Interviewer: What chemical problem does this site pose?

Designer: The target, a Wzt C-terminal domain-containing protein from a Chloroflexota bacterium, presents mostly strands, mixing nonpolar side chains with polar groups that need partners once water is displaced. All structures and outcomes here are computed predictions, with nothing measured at the bench.

Interviewer: The target sequence is: MRTNFAFLCDAAAQGAEGKISALGIGISQLHAQQVPVQRPQMVLVAQIGFDADEAGTKQLSVRLIDADGGNVIQPVDGQIVFNAPDGALSPVAQVMLEFALVTFPQFGVYSVDLSIDEQSIASLPLEVLPLQPSLA

The starting minibinder is: MRYRLVFYGREDAEIEEIVRRFNEAVEAAADDDERAERLMRRYMRILIRYMRERGYPNGAFLFEPVD

This is the structural model for those sequences.
Amino acid sequence: MRTNFAFLCDAAAQGAEGKISALGIGISQLHAQQVPVQRPQMVLVAQIGFDADEAGTKQLSVRLIDADGGNVIQPVDGQIVFNAPDGALSPVAQVMLEFALVTFPQFGVYSVDLSIDEQSIASLPLEVLPLQPSLA
Amino acid sequence: MRYRLVFYGREDAEIEEIVRRFNEAVEAAADDDERAERLMRRYMRILIRYMRERGYPNGAFLFEPVD
Repeated sequence: MRTNFAFLCDAAAQGAEGKISALGIGISQLHAQQVPVQRPQMVLVAQIGFDADEAGTKQLSVRLIDADGGNVIQPVDGQIVFNAPDGALSPVAQVMLEFALVTFPQFGVYSVDLSIDEQSIASLPLEVLPLQPSLA
Repeated sequence: MRYRLVFYGREDAEIEEIVRRFNEAVEAAADDDERAERLMRRYMRILIRYMRERGYPNGAFLFEPVD
């Protein structure tokens, strides 16, 4: 299996044909006056290409880790079904996971890590940075 | 119905009920993608407001495809 794309965004929705609409793609920094700081919503979106012989139920793991490797949220340990329609030449599986009310306890570097059957699919950096004092 | 919402977090009967109502409403929206998107945004606001009011530390919602 291979990663076609993966990103963090402000909001996403999935339509009837399995297309994902995403707003505010490219989250990599959160500026805050102070910590702890809470982000109400953030969405992980990924598309994984796979070969038809890789079809089946896979283990899904999502972690949000700090610079010391500590978990910021309770780890997500779930499942995803890789479904290959008959005759599909380029089947894909999609992950859409909404993080709600994530509290970042400190300024610094974090990572959203997605793996499927222990294979790393994405490691998406996120920095929590202090706001500059008002200079304008 | 093309997907359902699955909650990962501290067990809560009200969250389960809200998620159940969302999944029913999305199923009823059938092929109407714009309605499904509006339902998703509405129910996410309801869930986040509830979680904030109850002092939830965090949670995650996986969108699981169904046939």

How do they meet?

Designer: The binder's second strand pairs with the target's backbone from Met96 to Ala100, while its second helix packs alongside.

Interviewer: What about mutating binder alanine 60 to leucine?

Designer: It scores far below the start. Ala60, on the second strand, rests against target Leu97; with leucine, no reliable binding arrangement emerges, perhaps because the bulk disturbs the fit.

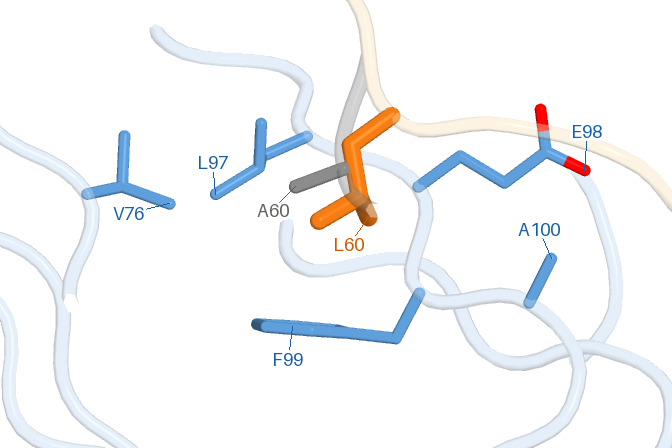
Alanine 60 to leucine near target Leu97 and Phe99, with the old side chain gray, the new orange and target residues blue. These views use one predicted model apiece and draw its polar contacts as dashes; only those that persist from model to model count as bonds in the text.

Interviewer: And proline 65 to glutamine?

Designer: It is predicted to boost binding greatly and becomes the current lead. Pro65 had no lasting contact; Gln65 grazes target Val81 and Gln94, and binder Met1 reaches target Gly18. Replacing proline restores a backbone NH, which may regularize the second strand.

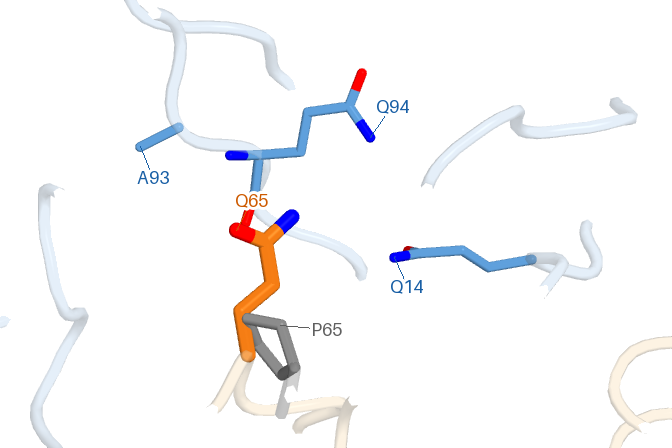
Proline 65 to glutamine near target Ala93 and Gln94.

Interviewer: Arginine 52 to tyrosine, with alanine 60 to lysine?

Designer: This candidate ranks far lower than the current lead. Helical Arg52 lay against target Leu101, and Ala60 against target Leu97. Placement is now uncertain, and either mutation could be responsible.

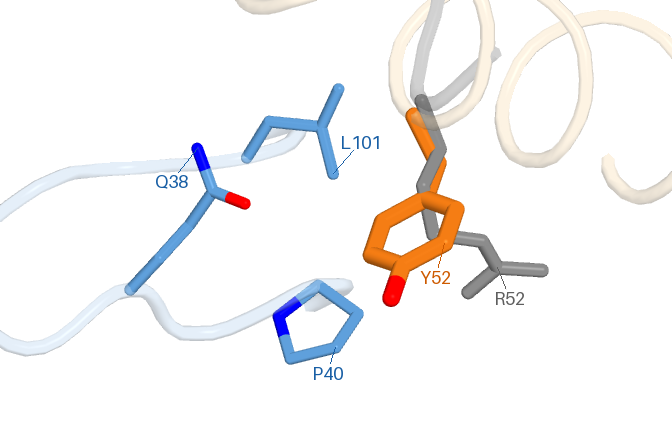
Arginine 52 to tyrosine, overlaid on the earlier pose, near target Pro40 and Leu101.

Interviewer: Glycine 9 to methionine?

Designer: The predicted effect is strongly negative. Either residue only brushes target Gln74, though binder Ala60 loses target Leu97. The contacts explain little; this loop may need glycine's flexibility.

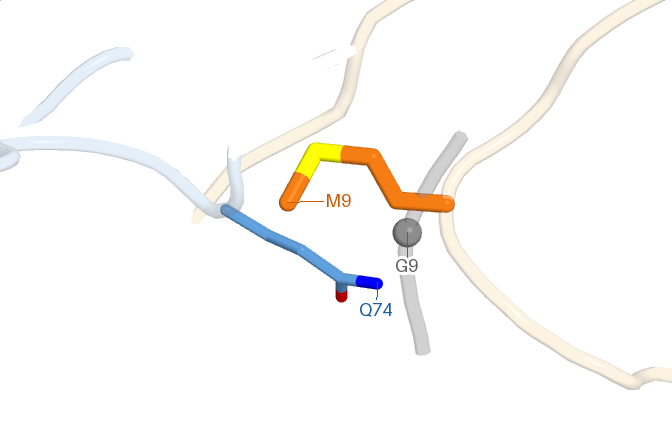
Glycine 9 to methionine beside target Gln74.

Interviewer: Methionine 40 to alanine, in the second helix?

Designer: It ranks higher and is carried forward. Met40 touched target Ala13, Gln14 and Met96, whereas alanine holds no contact. Binder Asp33 also loses its hydrogen bond to target Ala16, and Ala60 its packing. However, binder Asn58 gains hydrogen bonds to the backbone of target Leu101 and Thr103, so less bulk may let the binder settle differently.

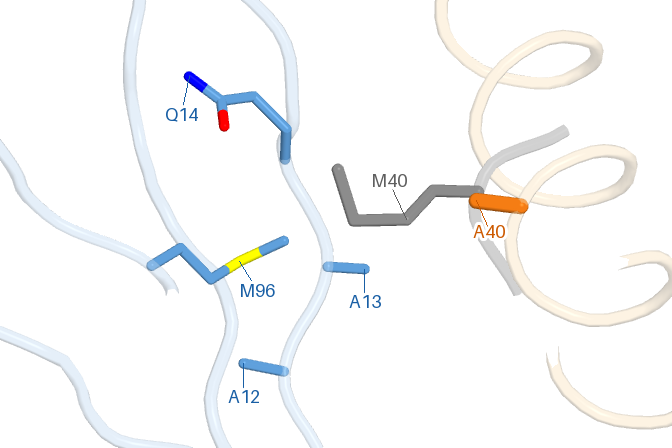
Methionine 40 to alanine near target Ala13, Gln14 and Met96.

Interviewer: Asparagine 58 to arginine, plus phenylalanine 61 to alanine?

Designer: Together they are predicted to impair binding severely. Asn58 tied a loop to the target's backbone, while Phe61 paired with target Glu98 and covered target Ala100. No dependable complex remains, and the two effects cannot be separated.

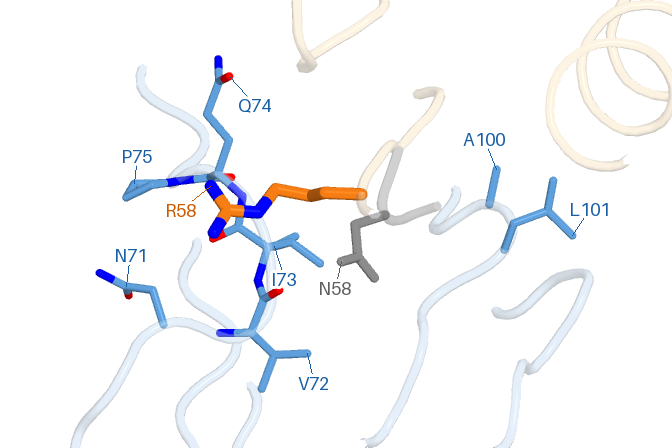
Asparagine 58 to arginine, overlaid on the earlier pose, near target Val72, Ile73 and Leu101.

Interviewer: Phenylalanine 63 to glutamine, with glutamate 64 to methionine?

Designer: That scores far below the current lead, with no clear placement. On the pairing strand, Phe63 covered target Met96 and Glu64 hydrogen-bonded to target Gln79's backbone. Swapping their nonpolar and polar characters plausibly suits neither partner.

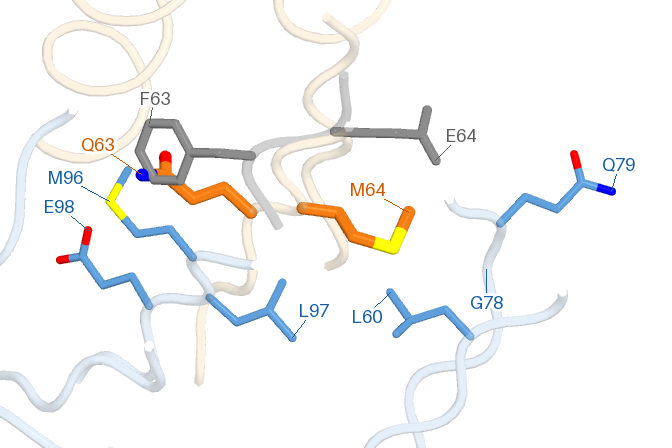
Phenylalanine 63 to glutamine and glutamate 64 to methionine near target Gln79 and Met96.

Interviewer: Tyrosine 56 to isoleucine and aspartate 67 to asparagine, both in loops?

Designer: The predicted effect is positive, and both join the current lead. Position 56 skims target Leu101 before and after, Asn67 gains a faint touch on target Val81, and binder Asn58 loses its hydrogen bond to target Val72. These contacts don't explain the gain.

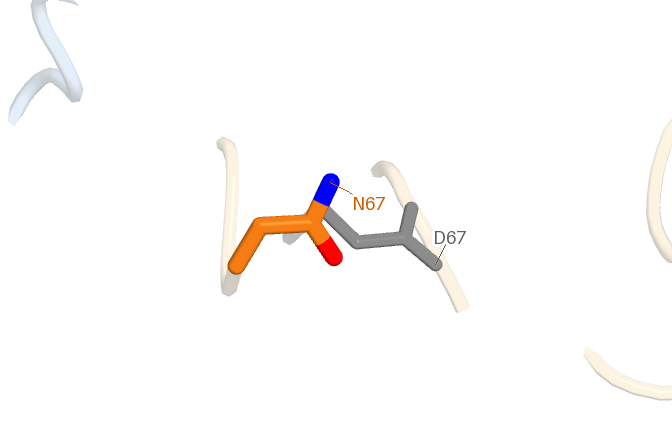
Aspartate 67 to asparagine, with no target residue close enough to show.

Interviewer: Phenylalanine 63 to leucine, with glutamate 64 to valine?

Designer: The pair ranks lower. Leu63 keeps the backbone bond and packing with target Met96, but valine's side chain cannot hydrogen-bond to target Gln79 and hardly reaches it. Either mutation may contribute.

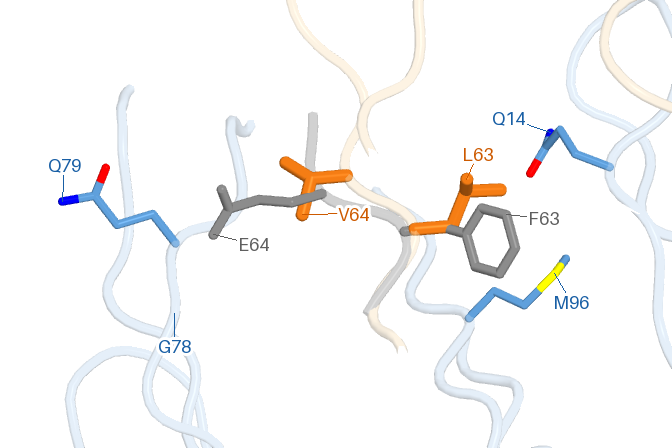
Phenylalanine 63 to leucine and glutamate 64 to valine near target Gln79 and Met96.

Interviewer: Glycine 59 to isoleucine, again with glutamate 64 to valine?

Designer: This is predicted to diminish binding sharply. Gly59 paired with target Ala100 and Glu64 held target Gln79; now the binder has no convincing position. A branched side chain might crowd the strand's start, though that mutation isn't isolated.

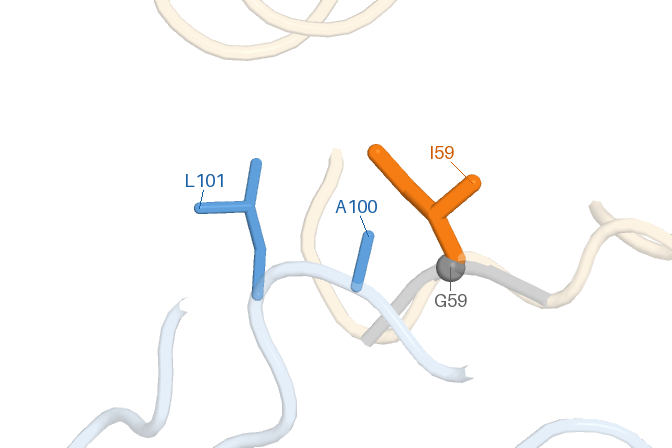
Glycine 59 to isoleucine beside target Ala100 and Leu101.

Interviewer: What about phenylalanine 63 to leucine alone?

Designer: It scores below the current lead. The backbone bond to target Met96 survives, but the packing there goes, as does binder Asp33's contact with target Ala16. The broad aromatic ring probably covers methionine better.

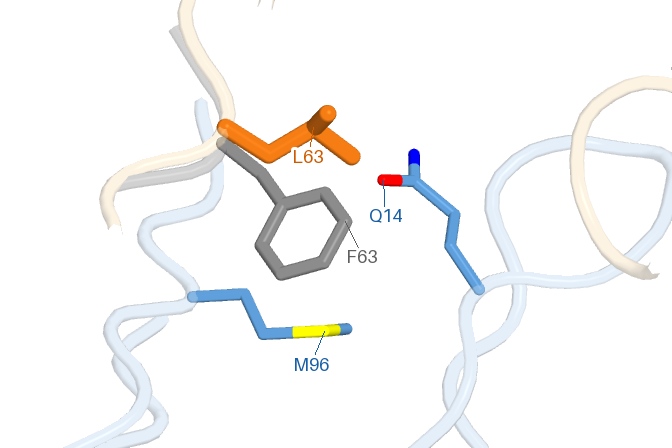
Phenylalanine 63 to leucine near target Gln14 and Met96.

Interviewer: Tyrosine 3 to leucine, together with phenylalanine 63 to leucine?

Designer: That candidate ranks far lower. Tyr3, on the first strand, leaned on target Gln14; Leu3 doesn't, although binder Glu37 now does, and Leu63 scarcely meets target Met96. The drop exceeds that for Leu63 alone, suggesting tyrosine's reach matters.

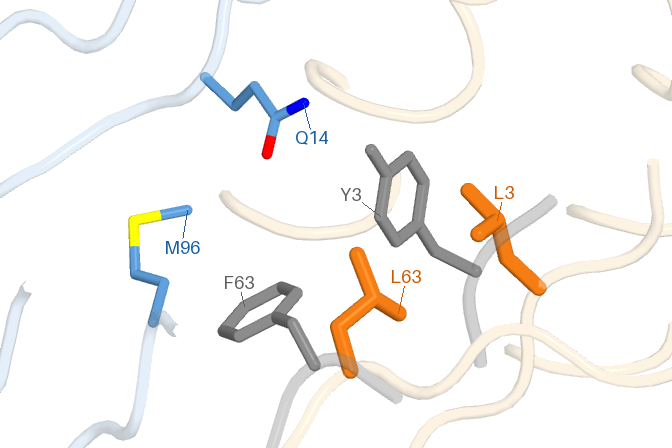
Tyrosine 3 to leucine and phenylalanine 63 to leucine near target Gln14 and Met96.

Interviewer: And glutamate 37 to serine with phenylalanine 63 to leucine?

Designer: The predicted effect is negative. Helix position 37 trades packing against target Ala13 for a hydrogen bond to target Gln14's backbone, while Leu63 keeps both contacts with target Met96. The new bond apparently doesn't offset leucine's cost.

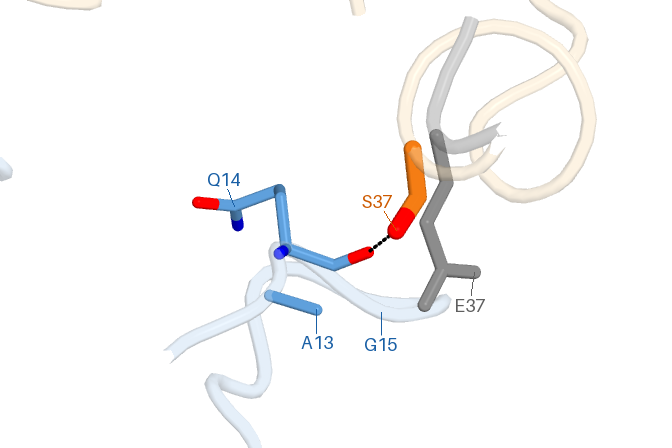
Glutamate 37 to serine near target Ala13 and Gln14.

Interviewer: Methionine 51 to glutamine?

Designer: It is predicted to impair binding greatly. Met51 reached from the helix to target Ala100 and Leu101; with glutamine, the arrangement is unreliable. A polar amide probably suits that nonpolar patch poorly.

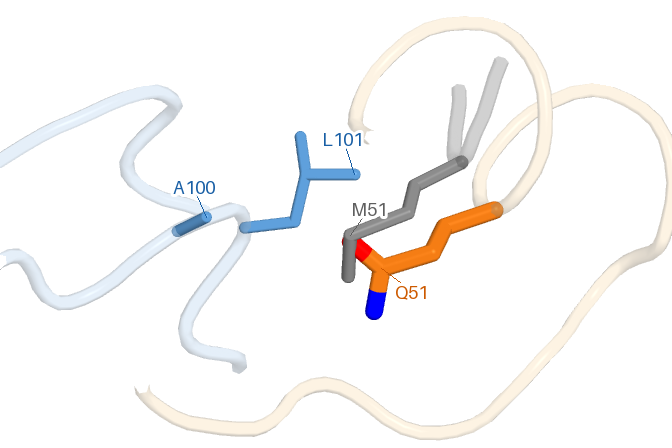
Methionine 51 to glutamine beside target Ala100 and Leu101.

Interviewer: Isoleucine 48 to arginine, with methionine 51 to valine?

Designer: It scores about level, so the current lead stays. Ile48 rested on target Gln41; arginine hydrogen-bonds there and forms a salt bridge with target Glu98. Val51 retains only target Leu101, and binder Glu37 and Met44 lose their packing. Gains and losses may cancel.

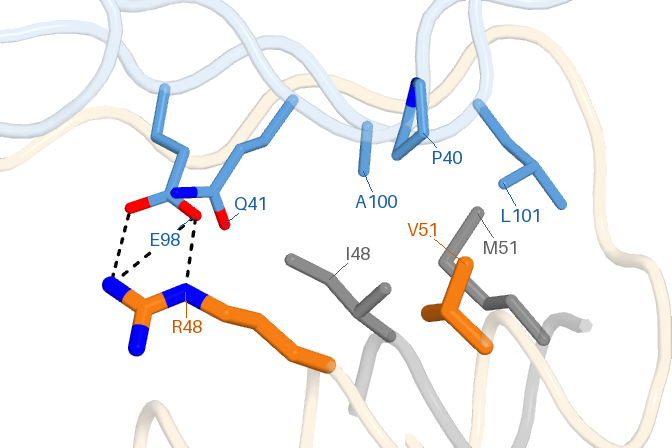
Isoleucine 48 to arginine and methionine 51 to valine near target Gln41, Glu98 and Leu101.

Interviewer: How does alanine 60 to leucine fare in the current lead?

Designer: It ranks lower. Alanine touched only target Leu97; leucine adds target Val62, Val76 and Phe99, and binder Asn58 gains a backbone bond to target Ala100. But binder Tyr8 loses its packing and hydrogen bond with target Asp77, so the extra bulk may displace useful contacts.

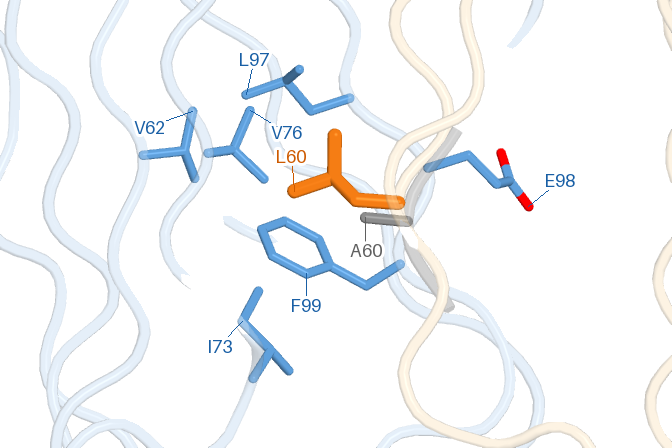
Alanine 60 to leucine among target Val62, Val76, Leu97 and Phe99.

Interviewer: Which design is best overall?

Designer: The one combining proline 65 to glutamine, methionine 40 to alanine, tyrosine 56 to isoleucine and aspartate 67 to asparagine. It scores far above the start, with a confidently predicted interface.

Its sequence is: MRYRLVFYGREDAEIEEIVRRFNEAVEAAADDDERAERLARRYMRILIRYMRERGIPNGAFLFEQVN

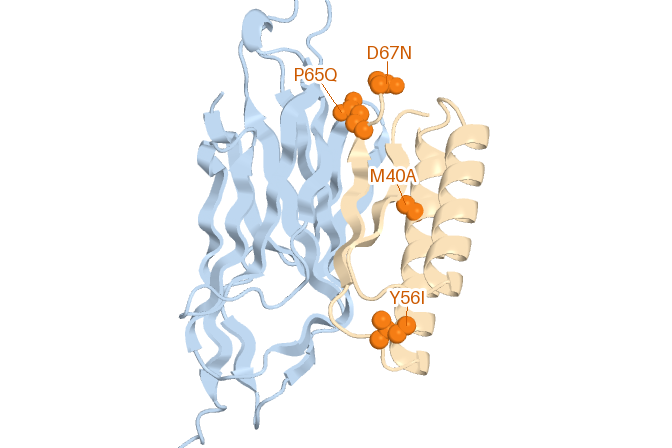
The final complex, with the target pale blue, the binder pale orange and the mutated side chains as orange spheres.

Interviewer: What does this target want from a binder?

Designer: The predictions favor backbone pairing from binder Asn58, Gly59, Phe61 and Phe63 to target Leu101, Ala100, Glu98 and Met96. Around it, they favor aromatic rings at binder positions 3 and 63, a nonpolar side chain at 51, small residues at 9, 40 and 60, and glutamine over proline at 65. Support for the side chains at 56, 58, 61, 64 and 67, and for Gly59, comes only from paired mutations. They disfavor polarity against target Ala100 and Leu101, and bulk at binder position 60, even when it adds contacts.